Nanobody variants against a methylated-DNA--protein-cysteine methyltransferase

The starting design is a 121-residue nanobody lying across the N-terminal helix of its target, a gammaproteobacterial methylated-DNA--protein-cysteine methyltransferase. Every structure here is predicted, and every binding outcome is computed rather than measured.

Target sequence: MSNSSQHKEAIYLALMTIPAGKVVTYGELARLAGLPGAARLAGTLMAGLSENTALPWHRVINAQGRISLPENSPARNMQQTRLEAEGVIFERGKINLRIYSYNAEPTRSNTHKK

Starting nanobody: EVQLVESGGGVVQPGRSLRLSCAASGFTISNHILHWVRQAPGKGLEWIGNIDPSGSTQYNPSLKSLVTISRDDSTNTLYLQMNSLRAEDTAIYYCARVNEDPRSRRVRVYWGKGTLVTVSS

Backbone model:
């Protein structure tokens, strides 16, 4: 079996840990899951989630602080409404990532730096 | 009921090794992907790795050379071996099972209570 199920569950686990009122970018979600550089996979998995999922997919946004879904789509409006209910403020369609980003750093450096 | 109980934590000196255990009940661990995660003081959760039913393992690249996940199906127990421990490995360590309902696609995570590892000189 490929590692795709293991990667998927790692991303789901990371997603489940993001608290209400906080957001991550797709790249940040992938890093939380131990898969740095896998932002595209994270995006594919978020797009593939069922509408009935309990996973907090609405807490994942693009690197510009914006919802990636098409303007005026019902899914975009649902995501914005859920985030606003959690206390997240949009200004001209953008979220201030300095305030709302869930900033979980790795505990170990994996570099040779001194 | 599904339960996961971590053990084996404690105070260890830097450079030493430690093996953590996760005793599972209410399900057969060889039928599921099992994960280890940790949370250092003042930090967010960090995924360590997992093991699938075939025994295939996947690791966080930042930890890959330092950890090994294994399981003993006869005792229904998951293990995390950690080597070359450093102060930054101080954390509460948890095992977890992710369950996705194939019909509704709802996801539930079963967590243990955690076991504290303190790496201190």
């Amino acid at each position: 079996m490929s590692n795709s199920s293991q990667h998927k569950e790692a991303i789901y686990l990371a997603l489940m840990t993001i608290p209400a009122g906080k957001v991550v970018t797709y790249g940040e979600l992938a890093r939380l899951a131990g898969l740095p550089g896998a932002a595209r996979l994270a995006g594919t998995l978020m797009a593939g989630l069922s509408e009935n999922t309990a996973l907090p997919w609405h807490r994942v946004i693009n690197a510009q602080g914006r919802i990636s879904l098409p303007e005026n789509s019902p899914a975009r409006n649902m995501q914005q409404t859920r985030l606003e209910a959690e206390g997240v403020i949009f200004e001209r369609g953008k979220i201030n990532l300095r305030i709302y980003s869930y900033n979980a750093e790795p505990t170990r450096s994996n570099t040779h730096k001194k | 009921e599904v339960q996961l109980v971590e053990s084996g934590g404690g105070v260890v000196q830097p450079g030493r090794s430690l093996r953590l255990s996760c005793a599972a009940s209410g399900f057969t661990i060889s039928n599921h992907i099992l994960h280890w995660v940790r949370q250092a003081p003042g930090k967010g959760l960090e995924w360590i790795g997992n093991i699938d039913p075939s025994g295939s393992t996947q690791y966080n690249p930042s930890l890959k050379s330092l950890v090994t996940i294994s399981r003993d199906d006869s005792t229904n127990t998951l293990y995390l071996q950690m080597n070359s421990l450093r102060a930054e490995d101080t954390a509460i360590y948890y095992c977890a099972r992710v369950n996705e309902d194939p019909r509704s696609r709802r996801v539930r995570v079963y967590w243990g209570k955690g076991t504290l590892v303190t790496v201190s000189s």

Numbering is sequential along each chain, not an antibody scheme, and residues are the nanobody's unless marked as the target's. CDR2 gathers around target Gln6, while His35 in CDR1 and Val98 in CDR3 meet target Glu9 and Leu13. Further along CDR3, Glu100 pairs with target Lys8 and Val107 rests against target Tyr12 and Leu55. The framework contributes too, with Trp47 against target Ala10, Ala33 and Gly34. This design is the first baseline.

1. For p.Val98Glu + p.Arg105His, the predicted effect on binding is strongly unfavorable. Val98 sits against target Glu9 and Leu13, whereas Arg105, also in CDR3, only grazes target Ser50. The candidate cannot be placed reliably, so repulsion between Glu98 and target Glu9 is only a plausible explanation.

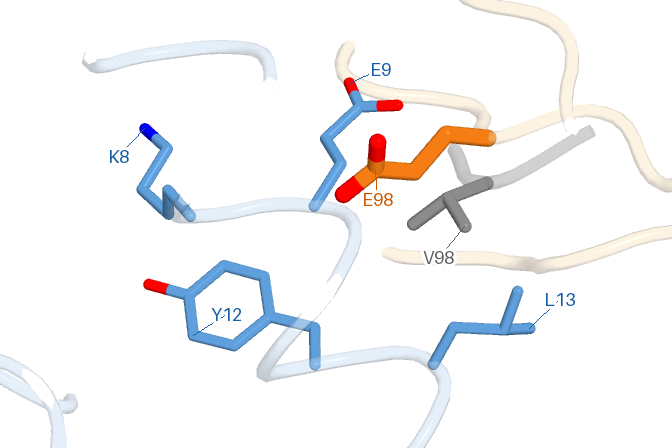
p.Val98Glu overlaid on the baseline pose, with the old side chain gray, the new one orange, and target Lys8, Glu9, Tyr12 and Leu13 blue. In every panel, a dashed line is a polar contact in that particular model; the discussion ignores those that don't recur across predictions.

2. In this model, p.Gln58Leu + p.Val107Leu appears to leave the nanobody far better at binding. In CDR2, position 58 trades a hydrogen bond to target His7 for added contact with target Gly34 and Leu35. Leu107 keeps valine's partners, target Tyr12 and Leu55. Leucine may fill both largely nonpolar patches better, though the two contributions cannot be separated. This candidate becomes the baseline.

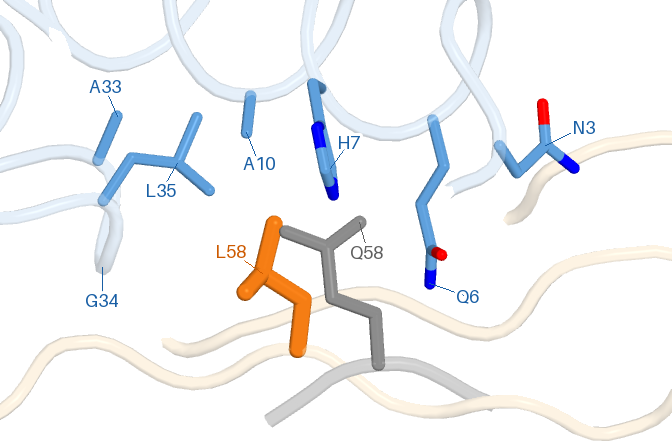
p.Gln58Leu beside target Gln6, His7, Gly34 and Leu35.

3. The p.Asp52Ser + p.Val109Ile variant, modelled with the target, is seemingly a stronger binder. In CDR2, Asp52 touches target Asn3 and Gln6, and serine keeps only the latter. In CDR3, Ile109 meets target Met16 as valine does. Removing a partly buried charge or adding bulk beside methionine could help, but no new contact explains the gain. Both replacements join the baseline.

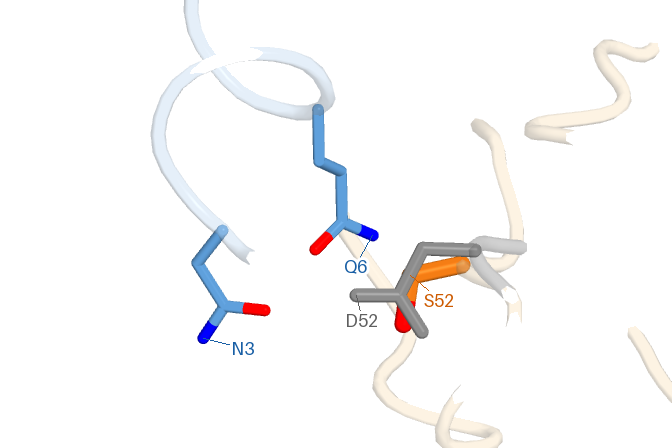
p.Asp52Ser beside target Asn3 and Gln6.

4. With p.Asn50Asp + p.Tyr59Thr, predicted binding is greatly diminished. Asn50 in CDR2 hydrogen-bonds to both the side chain and backbone of target Gln6. Aspartate loses the backbone bond, presumably because it lacks the amide donor. Position 59 is peripheral before and after, but neighbouring Leu58 loses target Gly34, so either replacement could contribute.

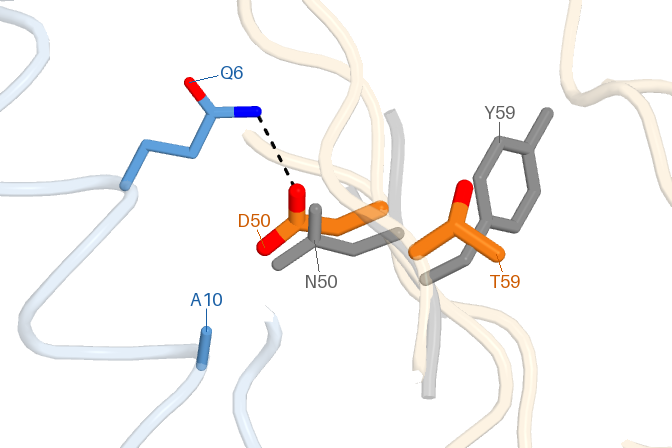
p.Asn50Asp + p.Tyr59Thr with target Gln6 and Ala10.

5. The computed call on p.His35Trp + p.Ser56Ile is strongly unfavorable. In the baseline, His35 hydrogen-bonds to target Glu9, and the backbone of Ser56 in CDR2 bonds to target Gln6. No dependable complex emerges for the candidate. Tryptophan may be unable to reproduce histidine's compact polar fit.

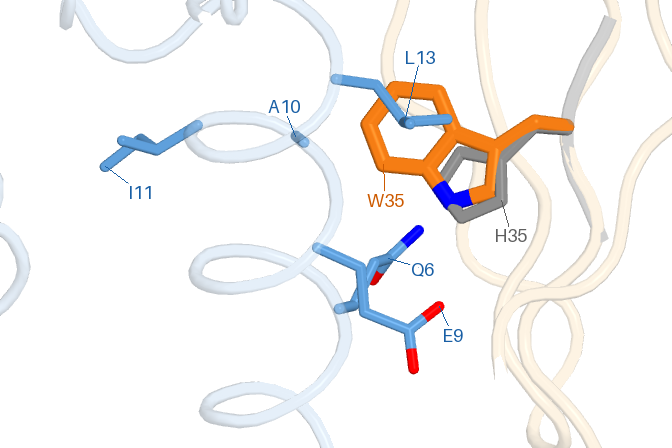
p.His35Trp overlaid on the baseline pose near target Glu9, Ala10 and Leu13.

6. The model suggests that p.Thr57Asn + p.Leu58His leaves the nanobody much worse at binding. Position 57 loses its faint touch on target Gln6. His58 meets that glutamine instead of leucine's partners, target His7, Gly34 and Leu35, and the nanobody shifts. A polar ring probably suits this patch poorly.

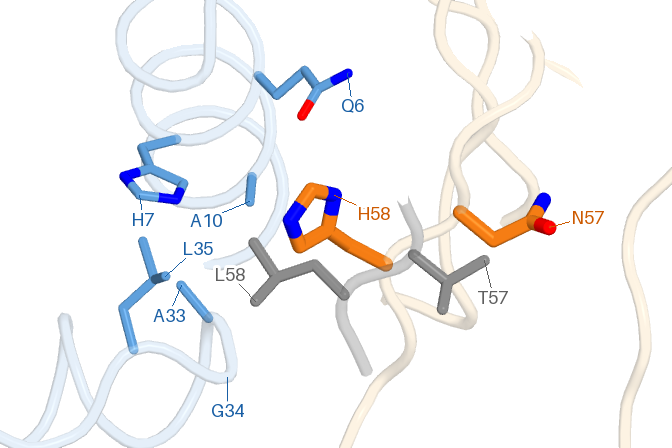
p.Thr57Asn + p.Leu58His with target Gln6, His7, Gly34 and Leu35.

7. Modelled in complex, p.Ser54Met + p.Leu58Val looks like a weaker binder. Position 54 stays at the CDR2 fringe, brushing target Met1 instead of Asn3. Val58 touches target Gln6 and Gly34 but loses target His7 and Leu35, suggesting that nonpolar character needs enough reach. An added hydrogen bond from Ser56 to target Gln6 does not compensate.

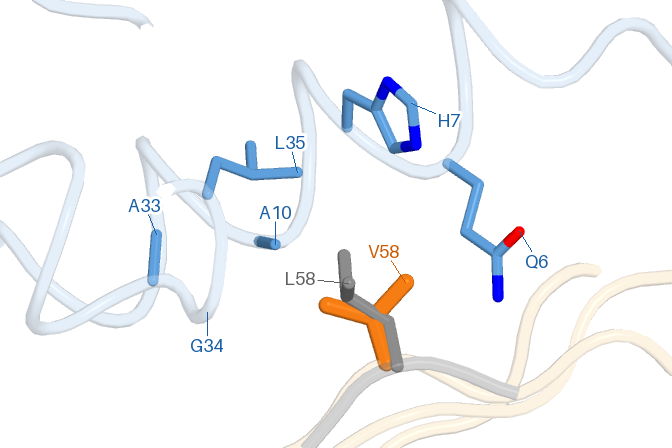
p.Leu58Val near target Gln6, His7, Gly34 and Leu35.

8. Candidate p.Glu100Asp + p.Leu107Val shows diminished binding in the prediction. Both CDR3 side chains shorten but keep their partners: target Lys8 for Asp100, and target Tyr12 and Leu55 for Val107. Val98, however, loses target Leu13, so the loop may sit less snugly.

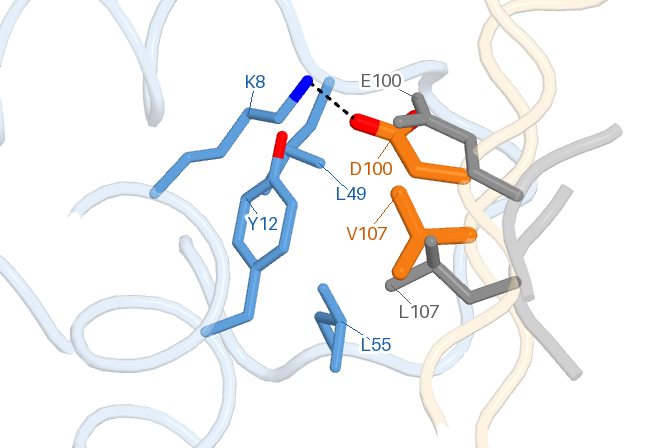
p.Glu100Asp + p.Leu107Val with target Lys8, Tyr12, Leu49 and Leu55.

9. For p.Ser104Tyr + p.Arg105Gln, the predicted effect is unfavorable. Position 104 only skims target Ser50 with either side chain. In the current baseline, Arg105 hydrogen-bonds to the backbone of target Gly48. The shorter, neutral glutamine merely brushes that region, and the missing bond may explain the loss.

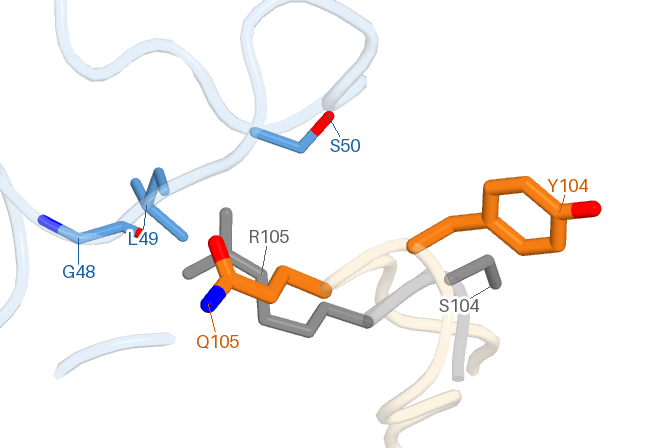
p.Ser104Tyr + p.Arg105Gln beside target Gly48, Leu49 and Ser50.

10. In this model, p.Leu58Arg + p.Leu107Val appears to make binding far worse. Arg58 hydrogen-bonds to target His7 but loses target Gly34, while Val107 retains leucine's partners. Ser104 gains a backbone bond to target Ser50, and Ile109 and Trp111 reach target Leu13. The contacts alone do not explain the drop, though a charge in the nonpolar patch could be costly.

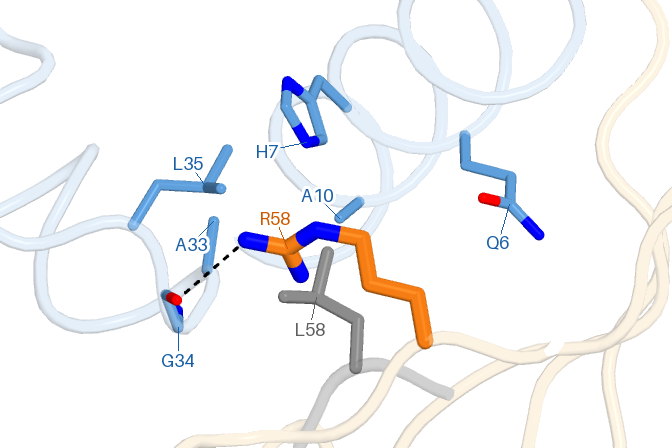
p.Leu58Arg near target Gln6, His7, Gly34 and Leu35.

11. The modelled p.Leu58Tyr + p.Val98Asp variant is seemingly a much weaker binder. It finds no trustworthy docking position. Tyrosine may crowd leucine's place against target His7, Gly34 and Leu35, and aspartate would bring a negative charge to where valine meets target Glu9 and Leu13.

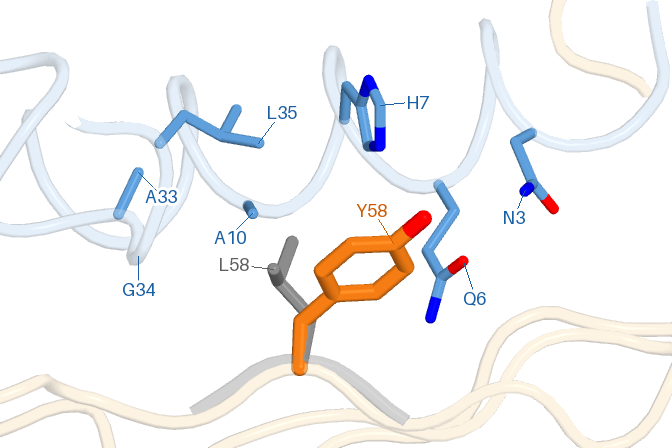
p.Leu58Tyr overlaid on the baseline pose near target His7, Gly34 and Leu35.

12. With p.Ile33Tyr + p.Glu100Asp, expected binding is sharply diminished. Ile33 in CDR1 normally nestles against target Ser5, Gln6 and Glu9, and Glu100 pairs with target Lys8. The new arrangement is too uncertain to read. Since Asp100 keeps its salt bridge in candidate 8, tyrosine's bulk is the likelier problem, although it is not tested alone.

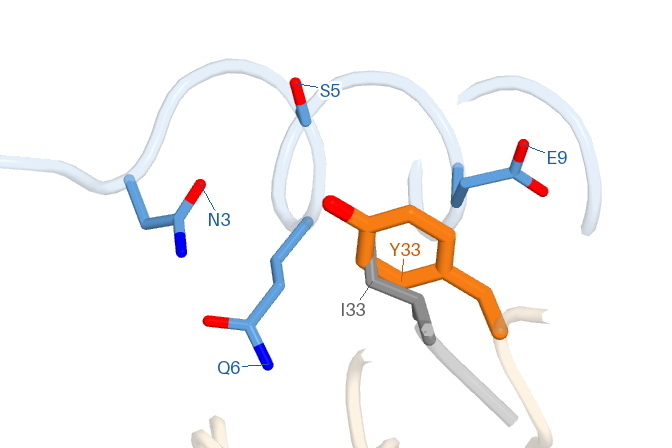
p.Ile33Tyr beside target Asn3, Ser5, Gln6 and Glu9.

13. The computed verdict on p.His35Met + p.Tyr59Thr is strongly unfavorable. The complex is again uncertain. Methionine is unlikely to replace histidine's hydrogen bond to target Glu9. Tyr59 only grazes target Ala33 and Gly34, but its replacement also features in candidate 4 and cannot be assumed harmless.

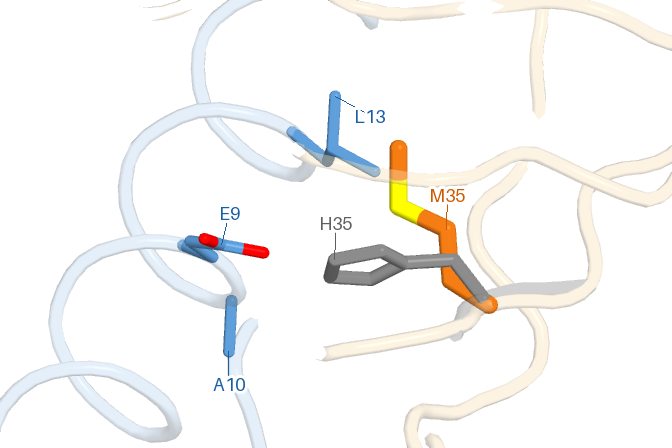
p.His35Met overlaid on the baseline pose near target Glu9, Ala10 and Leu13.

14. In this model, p.Ile33Thr + p.Leu107Gln appears to leave binding no better or worse. Thr33 gives up target Glu9 but hydrogen-bonds to target Ser5. Gln107 still lies against target Tyr12 and Leu55 and adds a hydrogen bond to target Thr53. These polar bonds may offset the lost nonpolar surface. Neither replacement is carried forward.

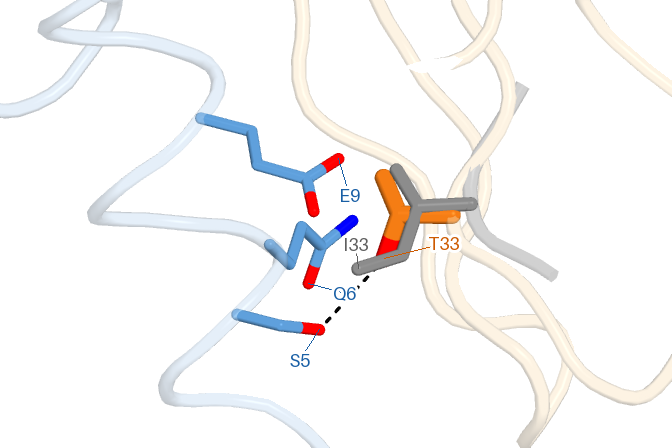
p.Ile33Thr beside target Ser5, Gln6 and Glu9.

15. Modelled with the target, p.Ser54Lys + p.Val98Lys looks like a far weaker binder. Position 54 loses its light touch on target Asn3, and Lys98 keeps target Glu9 but loses target Leu13. The nanobody moves, breaking the salt bridges from Glu100 to target Lys8 and from Asp89 to target Arg108. Position 98 seems to need a small nonpolar side chain, even beside an acid.

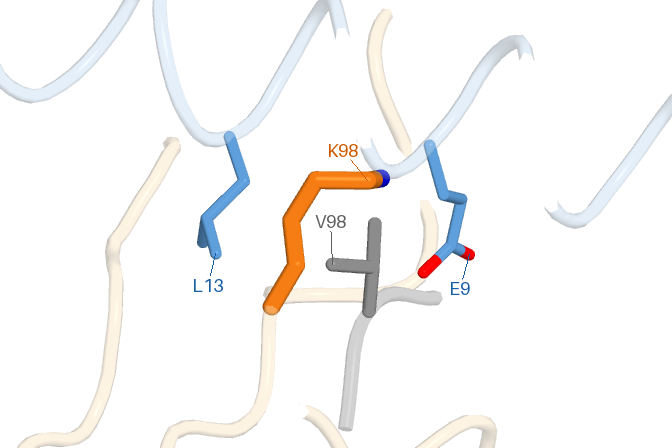
p.Val98Lys beside target Glu9 and Leu13.

16. Candidate p.Asn50Leu + p.Ser52Arg has greatly diminished predicted binding. Both original residues contact target Gln6, and the candidate settles into no convincing orientation. Leucine cannot supply asparagine's side-chain hydrogen bonds, and arginine may overfill serine's space.

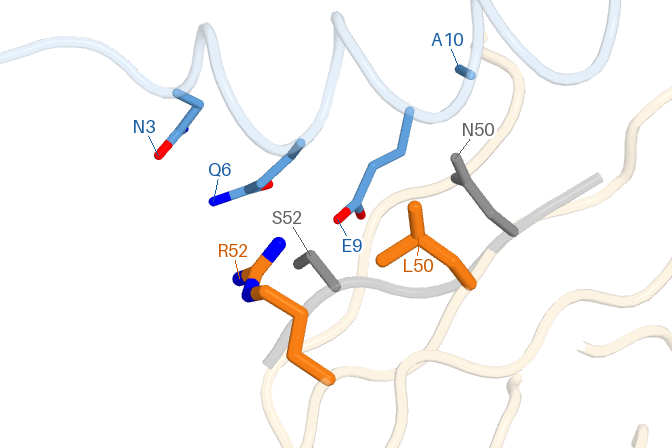
p.Asn50Leu + p.Ser52Arg with target Asn3, Gln6, Glu9 and Ala10.

17. For p.Ser56Gly + p.Leu107Val, the computed call is unfavorable. Gly56 preserves the backbone bond to target Gln6, and Val107 still meets target Tyr12 and Leu55, so the contacts offer no clear cause. Glycine may loosen CDR2, or valine may fill its site less fully, which would fit candidates 8 and 10.

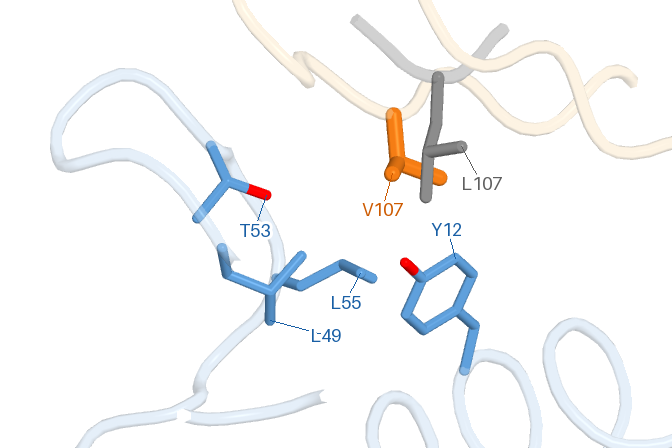
p.Leu107Val near target Tyr12, Leu49, Thr53 and Leu55.

The best design overall is candidate 3, carrying p.Asp52Ser + p.Gln58Leu + p.Val107Leu + p.Val109Ile. It has a confidently modelled interface and is predicted to bind far better than the start.

Final nanobody: EVQLVESGGGVVQPGRSLRLSCAASGFTISNHILHWVRQAPGKGLEWIGNISPSGSTLYNPSLKSLVTISRDDSTNTLYLQMNSLRAEDTAIYYCARVNEDPRSRRLRIYWGKGTLVTVSS

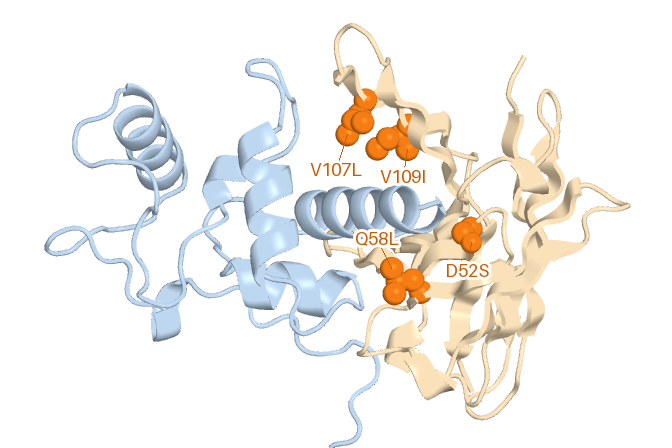
The final complex, with the target pale blue, the nanobody pale orange and side chains that differ from the start as orange spheres.

Because the replacements come in pairs, single-position preferences are inferences. Along the target's first helix, the predictions favor hydrogen bonds from Asn50 to target Gln6 and from His35 to target Glu9, a compact Val98 against target Leu13, and Glu100 opposite target Lys8. They also favor a small serine at 52, isoleucine at 109 beside target Met16, and Arg105 reaching the backbone of target Gly48. Framework Trp47 and Asp89 add nonpolar contact and a salt bridge, though neither is varied.

On the flanks, the predictions favor leucine at 58 against target His7, Gly34 and Leu35, and something longer than valine at 107 against target Tyr12 and Leu55. Glutamine there is tolerated together with threonine at 33. They argue against charge at 98, polar, aromatic or shorter residues at 58, bulky rings at 33 and 35, and any loss of the hydrogen bonds at 35 and 50.